# A nanobody on the helical face of an endodeoxyribonuclease

The surface covered by this nanobody was a largely helical face of an endodeoxyribonuclease from Bacillota, bordered by loops and mixing charged side chains with nonpolar ones. All structures here were modelled, and every outcome was a prediction drawn from a computed assessment of the interface, not a measurement.

Target sequence: MKITIPGTLPTMNEIIDVCKKHWAKYYDMKTINTYVVKFAAKNLPHMKRINLTIHWYCKDKRQDKDNIMAGTKFILDGLKEAGVIENDGWKQIGDINNRFYVDKENPRIEVEVEEIA

Starting nanobody: QVQLVESGGGLVQAGGSLRLSCAASRYLSGNYVMAWFRRAPGKEREFVAAIFWTRDITYYADSVKGRFTISRDHAKNTVSLQMNSLRPEDTAVYYCAIIKNFGFLVLDEYYDYWGQGTRVTVSA

This is the structural model for those sequences.
Amino acid sequence: MKITIPGTLPTMNEIIDVCKKHWAKYYDMKTINTYVVKFAAKNLPHMKRINLTIHWYCKDKRQDKDNIMAGTKFILDGLKEAGVIENDGWKQIGDINNRFYVDKENPRIEVEVEEIA
Amino acid sequence: QVQLVESGGGLVQAGGSLRLSCAASRYLSGNYVMAWFRRAPGKEREFVAAIFWTRDITYYADSVKGRFTISRDHAKNTVSLQMNSLRPEDTAVYYCAIIKNFGFLVLDEYYDYWGQGTRVTVSA
């Protein structure tokens, strides 16, 4: 099953910057980005255990891949908040696979969610 | 460059309704988000509501959920805020704004373009 998150999620550097400059606003940033993922996942069923494949369609190649992958935090939190998974621990999360692409005209994140035994 | 012009402000009794509108000077494309902020006298500007320009995704501040509805009209290049069940604490100057990166929707310093504001006064 697949969901599409429009645009981009905060990078590690952006998360750190918000924490340093606006520590009280970190919760707002987390809430908003979690909500956007939750909304994208609203029609997914509950699954006991899942594998994820995250397709990162980036505007360009300027951000390092590990910096981009910090957005996985909001993806997992959003799936939990949507009721797709009960938690985001080892019992619920199998493999997390990452693929990277450039799409200057339509940056987005496509998340494949596969239930596993 | 984008110019934003708000309209629809005014005086209304508590419990009443107003509809704000914001017109953009040119067509918006891509992953832009349009938002409303407000500033009450003596207070800092605060986030109210946001809508993605190309997606049907909305986000509301807790203080307005269930009372305010944000919407967009691609043909008119506008975003609107329907404000119902108004309270005296909703009294503020309301600003329309545009941001590219939705991760920072509540942080006014990250917004790229701002309107001049429209005044809403809610009397008891």
């Amino acid at each position: 099953m697949k969901i599409t998150i429009p645009g981009t999620l905060p990078t590690m550097n952006e998360i750190i910057d918000v924490c340093k400059k606006h520590w009280a606003k970190y919760y707002d940033m987390k809430t908003i980005n979690t909500y956007v993922v939750k909304f994208a996942a609203k029609n997914l069923p509950h699954m006991k255990r899942i594998n994820l494949t995250i397709h990162w369609y980036c505007k360009d190649k300027r951000q390092d891949k590990d910096n981009i992958m910090a957005g996985t935090k909001f993806i997992l939190d959003g799936l939990k908040e949507a009721g797709v998974i009960e938690n985001d621990g080892w019992k619920q999360i199998g493999d997390i696979n990452n693929r990277f692409y450039v799409d200057k005209e339509n940056p987005r994140i496509e998340v494949e969610v596969e239930e596993i035994a | 460059q984008v110019q934003l012009v708000e309209s629809g402000g005014g005086l209304v009794q508590a419990g009443g309704s107003l509809r704000l509108s914001c017109a953009a000077s040119r067509y918006l494309s891509g992953n832009y988000v349009m938002a409303w902020f407000r500033r009450a006298p003596g207070k800092e500007r605060e986030f109210v509501a946001a809508i993605f320009w190309t997606r049907d995704i909305t986000y509301y501040a807790d203080s307005v959920k269930g009372r305010f509805t944000i919407s967009r009209d691609h043909a008119k290049n506008t975003v609107s805020l329907q404000m119902n069940s108004l309270r005296p604490e909703d009294t503020a100057v309301y600003y329309c704004a545009i941001i590219k990166n939705f991760g920072f929707l509540v942080l006014d310093e990250y917004y790229d373009y701002w309107g001049q504001g429209t005044r809403v006064t809610v009397s008891a």

Residues were numbered sequentially along each chain, without an antibody numbering scheme. Each trial mutated the parent, meaning the best nanobody so far, and was compared with it.

## CDR3 against the target's I32

The first trial changed V to A at position 106, in CDR3, where the valine lay against the target's D28 and I32. The variant scored below the parent and was set aside. It could not be placed reliably on the target, but alanine was plausibly too short to cover the same surface.

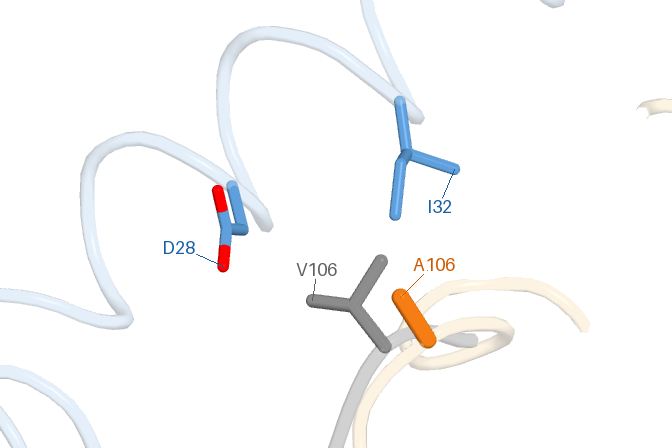
V to A at position 106, with the old side chain in gray, the new one in orange and target residues D28 and I32 in blue. Dashes in these pictures mark polar contacts in a single prediction; the discussion ignores those that don't recur across predictions.

The neighbouring leucine, which also touched the target's I32, was mutated from L to W at position 105. This too scored below the parent. No dependable pose emerged, so crowding by the much larger indole ring was only a possible explanation.

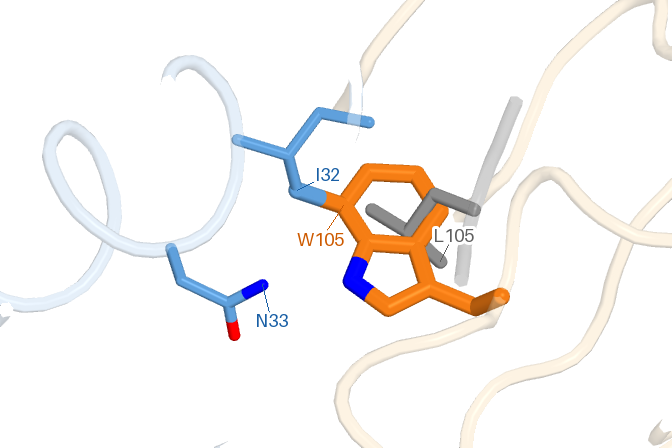
L to W at position 105, beside target residues I32 and N33.

## Contacts from the target's F39 to E14

Two mutations came together: I to L at position 57 in CDR2, and G to A at position 103 in CDR3. The isoleucine had rested on the target's F39, while the glycine backbone hydrogen-bonded to its N33. The pair scored above the parent and was carried forward. L57 reached the target's Y35 as well as F39, and A103 kept the backbone bond while meeting the target's L9 and P10. Added nonpolar contact may have outweighed losses elsewhere, though neither mutation could be credited alone.

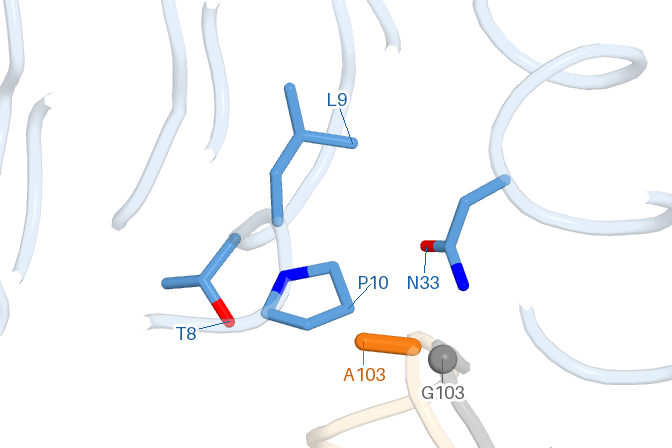
G to A at position 103, with target residues T8, L9, P10 and N33.

Next came F to Y at position 104, a CDR3 ring that lay on the target's E14, V18 and M29. Scoring above the parent, this variant took its place. Tyrosine kept the contacts with E14 and V18 and formed a hydrogen bond to the target's D17. Its hydroxyl probably helped by offering the carboxylate a donor while preserving the flat ring.

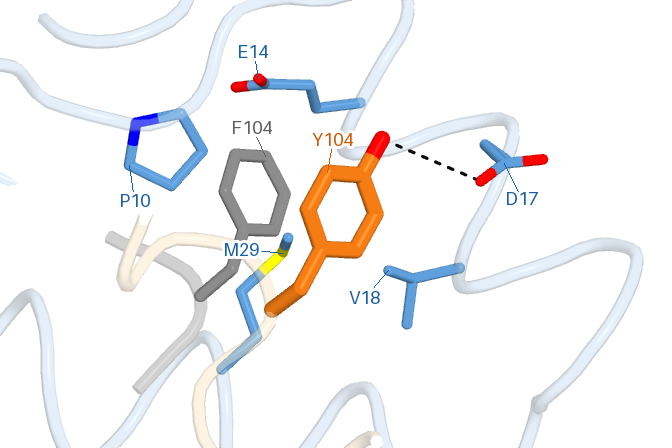
F to Y at position 104, among target residues P10, E14, D17, V18 and M29.

The following trial combined R to P at position 55 with Y to F at position 104. The CDR2 arginine had touched the target's P6 and F39, and the tyrosine its E14, V18 and D17. The result scored below the parent. Proline retained only F39, and phenylalanine could not bond to D17. Losing the hydroxyl was a likely cost, given the previous trial, while proline's share remained unknown.

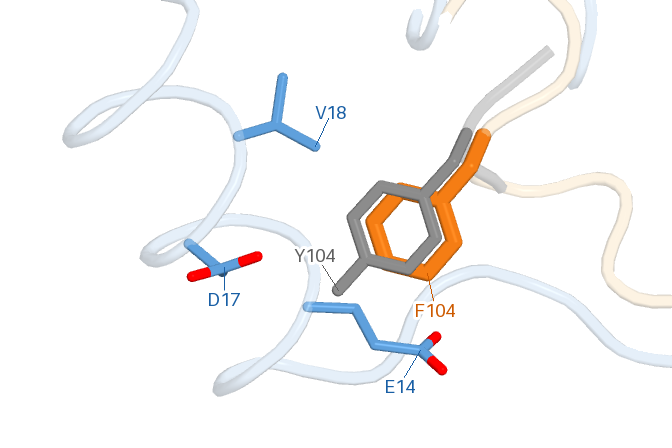
Y to F at position 104, near target residues E14, D17 and V18.

Y to E at position 104 exchanged the ring on the target's E14 and V18 for an acidic side chain. The variant scored far below the parent and had no trustworthy pose. Repulsion from the target's E14 and D17 may have compounded the loss of the ring.

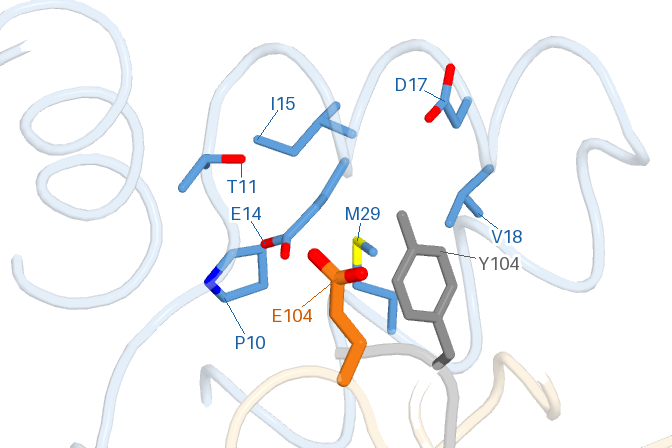
Y to E at position 104, with target residues including E14, D17, V18 and M29.

## CDR2 along the helix

In CDR2, Y to L at position 59 replaced a tyrosine that lay along the target's D28, T31, I32 and Y35 and hydrogen-bonded to D28. The leucine variant scored far below the parent. It retained only I32 and Y35, and the bond from binder Y104 to target D17 also disappeared. Tyrosine apparently suited this spot because it could span successive helical turns and serve both polar and nonpolar partners.

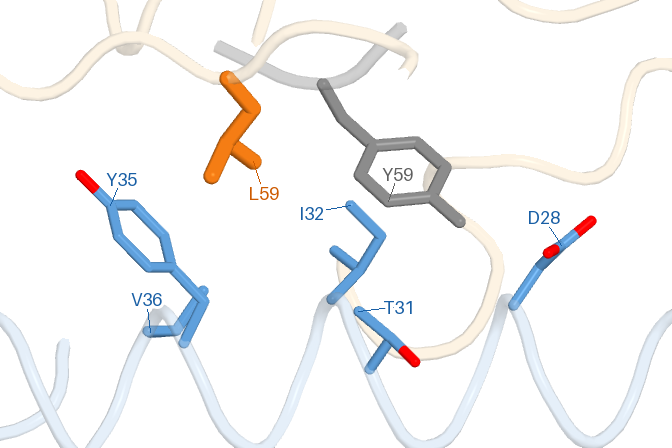
Y to L at position 59, against target residues D28, T31, I32, Y35 and V36.

The arginine touching the target's P6 and F39 was then mutated from R to Y at position 55. This scored about level with the parent, which was retained. Tyrosine met the same residues, suggesting that nonpolar surface mattered more here than arginine's charge.

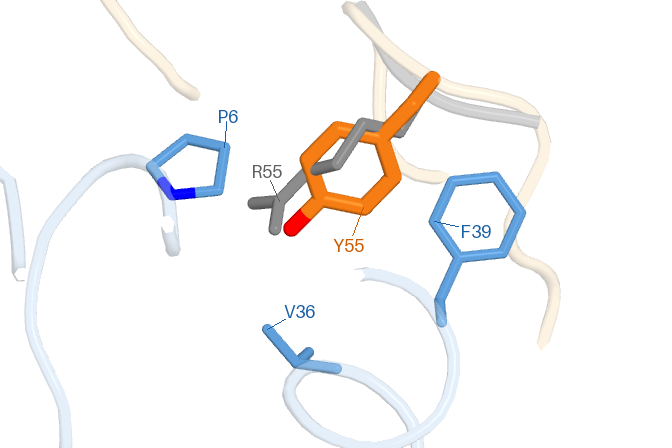
R to Y at position 55, with target residues P6, V36 and F39.

## Around the target's E14 and D17

Y to N at position 104 put an amide in place of the tyrosine that rested on the target's E14 and V18 and bonded to its D17. The variant scored far below the parent. Its placement on the target was uncertain. Asparagine can donate a hydrogen bond, but it was probably too short to reach D17 or to cover the surface beneath the ring.

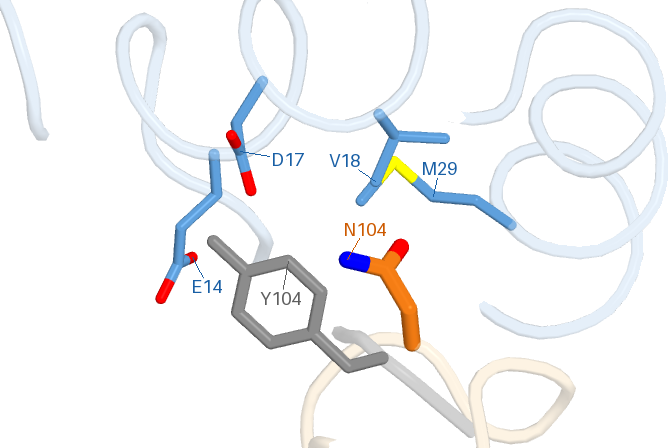
Y to N at position 104, with the variant laid onto the parent's pose beside target residues E14, D17, V18 and M29.

N to H at position 101 altered a CDR3 asparagine that hydrogen-bonded to the target's E14. Histidine scored below the parent's asparagine. It only grazed the target's T8, and both the E14 bond and the bond from binder Y104 to target D17 were lost. The larger ring probably could not put a donor where the amide had held one.

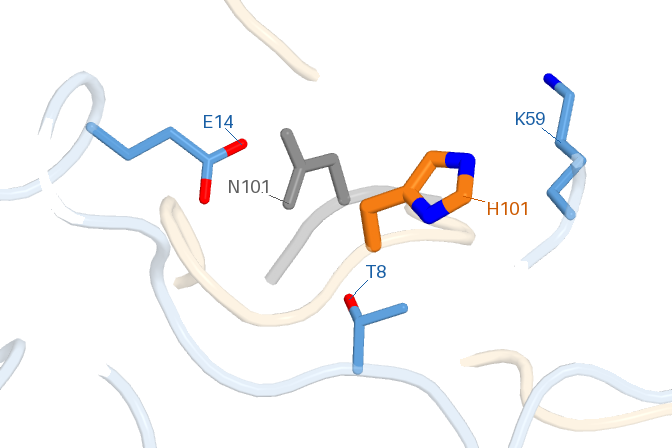
N to H at position 101, near target residues T8, E14 and K59.

Another trial joined F to W at position 52 with Y to N at position 104. The CDR2 phenylalanine had sat against the target's I32 and V36, and the tyrosine against its E14, D17 and V18. Together the mutations scored below the parent. Tryptophan held on to V36 alone, while asparagine merely brushed the target's P10, E14, V18 and M29, with no bond to D17. The missing tyrosine was a likely cause. The drop was smaller than with asparagine alone, so tryptophan may have compensated in part, although its own contacts did not show how.

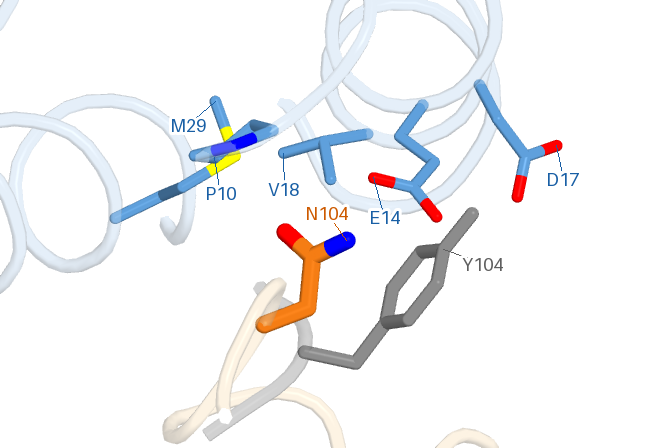
Y to N at position 104, among target residues P10, E14, D17, V18 and M29.

With Y to L at position 104, a branched nonpolar side chain replaced the ring that met the target's E14, D17 and V18. This scored far below the parent. Leucine touched the target's E14 and M29 but gave up V18 and the bond to D17, and binder Y59 lost its bond to target D28. Nonpolar character alone was apparently insufficient at a site that seemed to favor a long, flat side chain with a donor at its tip.

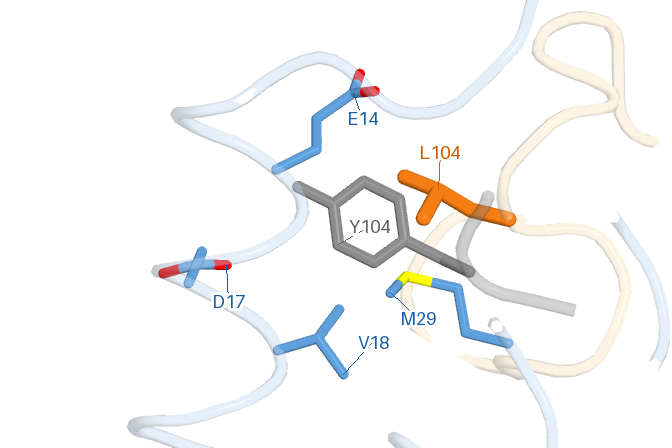
Y to L at position 104, with target residues E14, D17, V18 and M29.

## The helix from the target's N33 to F39

L to V at position 57 changed the CDR2 leucine lying on the target's Y35 and V36. The valine variant scored below the parent. It kept Y35 and touched the target's F39 instead of V36, while binder Y59 lost its own contact with Y35. A shorter side chain, branched close to the backbone, may have altered how the loop sat along the helix.

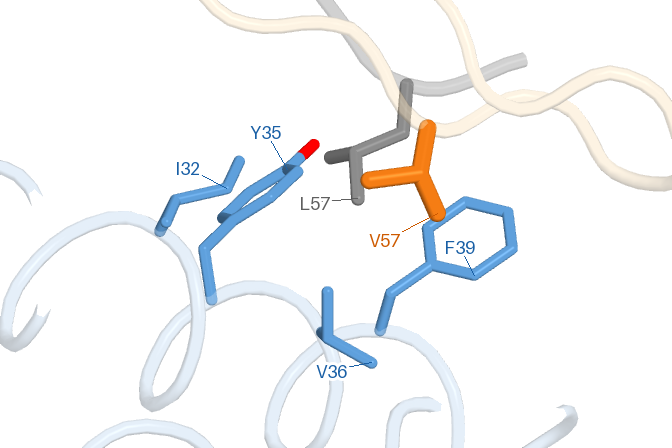
L to V at position 57, against target residues I32, Y35, V36 and F39.

In CDR3, F to T at position 102 replaced a phenylalanine that, in this parent, made light contact with the target's P6, T8, N33 and V36. The variant scored far above the parent and became the new one. Threonine hydrogen-bonded to the target's N33 through both its backbone and its side chain. A small polar residue with a definite partner probably served better than a loosely seated ring, even though binder F52 lost touch with target I32.

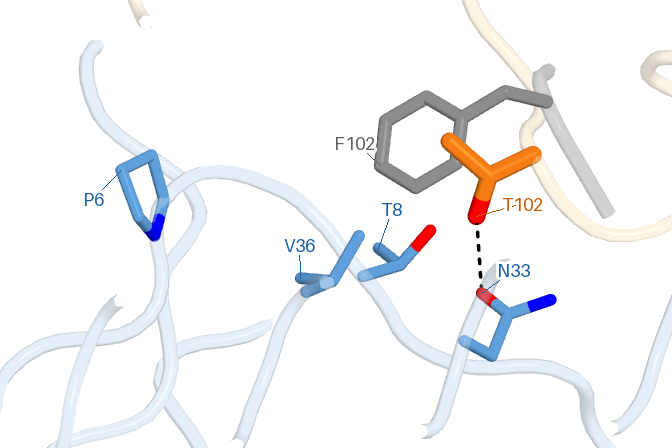
F to T at position 102, with target residues P6, T8, N33 and V36.

## CDR3 across the helical face

D to F at position 56 was paired with L to D at position 105. The CDR2 aspartate had just reached the target's F39, and the CDR3 leucine had rested on its I32. This combination scored far below the parent and yielded no reliable model of the complex. Setting a carboxylate against the nonpolar I32 was a plausible cost, since a charge is hard to strip of water without a polar partner, but the two mutations were not tested separately.

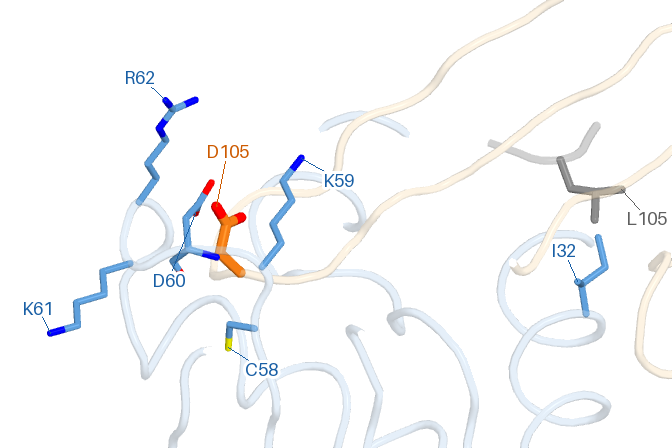
L to D at position 105, with the variant laid onto the parent's pose and target residues including I32, K59 and D60 drawn.

The next trial made L to N at position 105 and Y to H at position 110, both in CDR3. The leucine had covered the target's I32, and the tyrosine had hydrogen-bonded to its D17. The result scored far below the parent, again without a dependable pose. Asparagine may have been too polar for I32, and histidine may have fallen short of D17. Either or both could have been responsible.

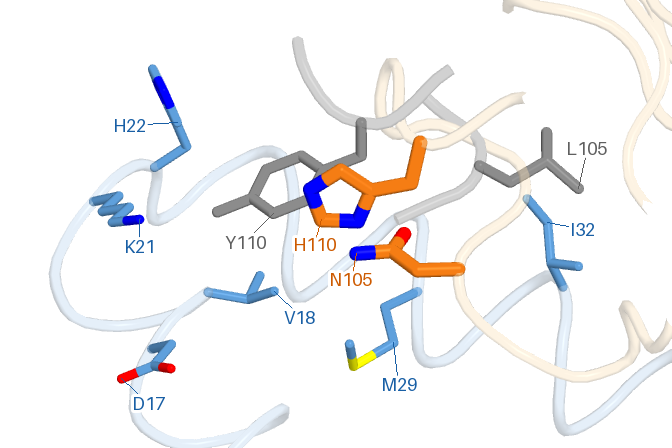
L to N at position 105 and Y to H at position 110, with target residues including D17, K21, H22 and I32.

A to P at position 103 came with Y to L at position 104. The alanine had lain against the target's P10 and E14, and the tyrosine had touched E14 and V18 while bonding to D17. The pair scored far below the parent. Proline met the target's T8, L9 and P10 and made a backbone bond to N33, while leucine settled on E14 and M29. Meanwhile binder T102 lost its bonds to target N33, and binder N101 its bond to target E14. Leucine alone had already caused a large drop in an earlier parent, so any further cost from proline's rigid backbone remained uncertain.

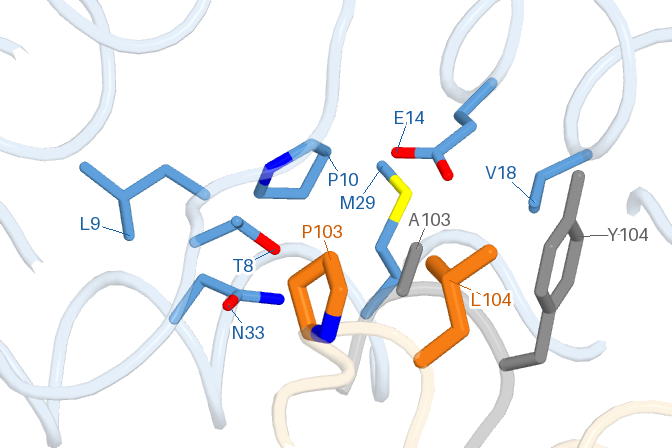
A to P at position 103 and Y to L at position 104, with target residues including P10, E14, M29 and N33.

V to Y at position 106 replaced a valine that now lay against the target's K25 and D28. Tyrosine here scored far below the parent. It touched the target's D28 and I32, while binder Y59 lost its hydrogen bond to D28 and its contacts with D28 and T31. The new ring probably competed with Y59 for the same stretch of helix. With alanine also disfavored earlier, the position appeared to suit a side chain of intermediate size.

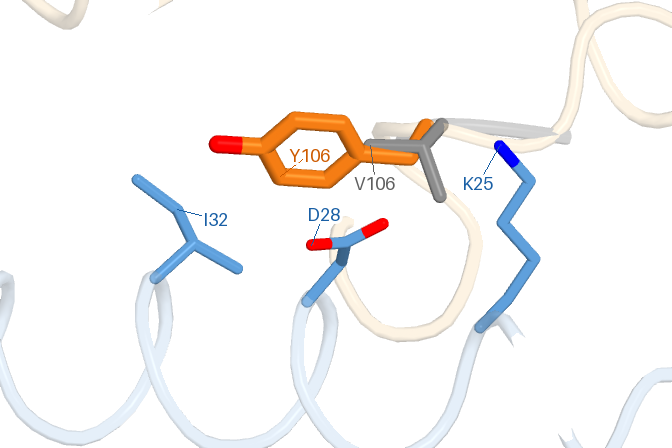
V to Y at position 106, beside target residues K25, D28 and I32.

## The interface as a whole

The best design was the parent established by F to T at position 102. It also carried I to L at position 57, G to A at position 103 and F to Y at position 104. It scored far above the starting nanobody, and its interface was predicted with confidence.

Final nanobody: QVQLVESGGGLVQAGGSLRLSCAASRYLSGNYVMAWFRRAPGKEREFVAAIFWTRDLTYYADSVKGRFTISRDHAKNTVSLQMNSLRPEDTAVYYCAIIKNTAYLVLDEYYDYWGQGTRVTVSA

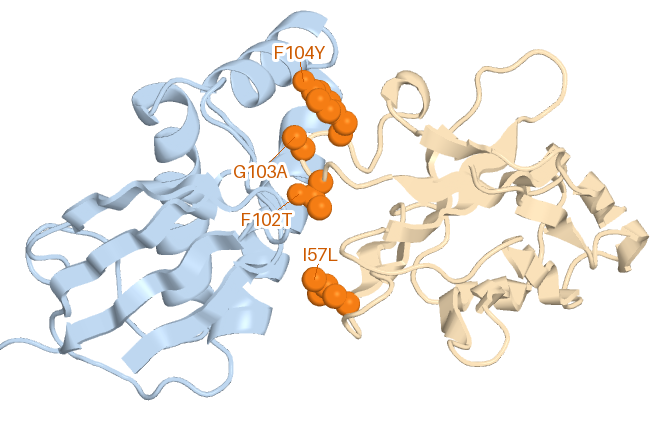
The whole final complex, with the target in pale blue, the binder in pale orange and the side chains that differ from the start as orange spheres.

The predictions favored a binder that met this target's acidic residues with well-placed hydrogen bond donors. The clearest cases were tyrosine at 104, lying on the target's E14 and V18 and reaching D17, and tyrosine at 59, spanning the helix and reaching D28. Compact residues were preferred just before 104: asparagine at 101 for the target's E14 and threonine at 102 for its N33. Alanine at 103 and tyrosine at 110 also contacted the target, though neither was tested alone. Along the helix, the models preferred medium-sized aliphatic side chains, with leucine at 57 and 105 and valine at 106, while position 55 accepted arginine or tyrosine.

The predictions argued against trading either key tyrosine for leucine, against an acid or a short amide at 104, and against bulky rings at 105 or 106. Polar residues at 105 also looked unfavorable, although that evidence came only from paired mutations.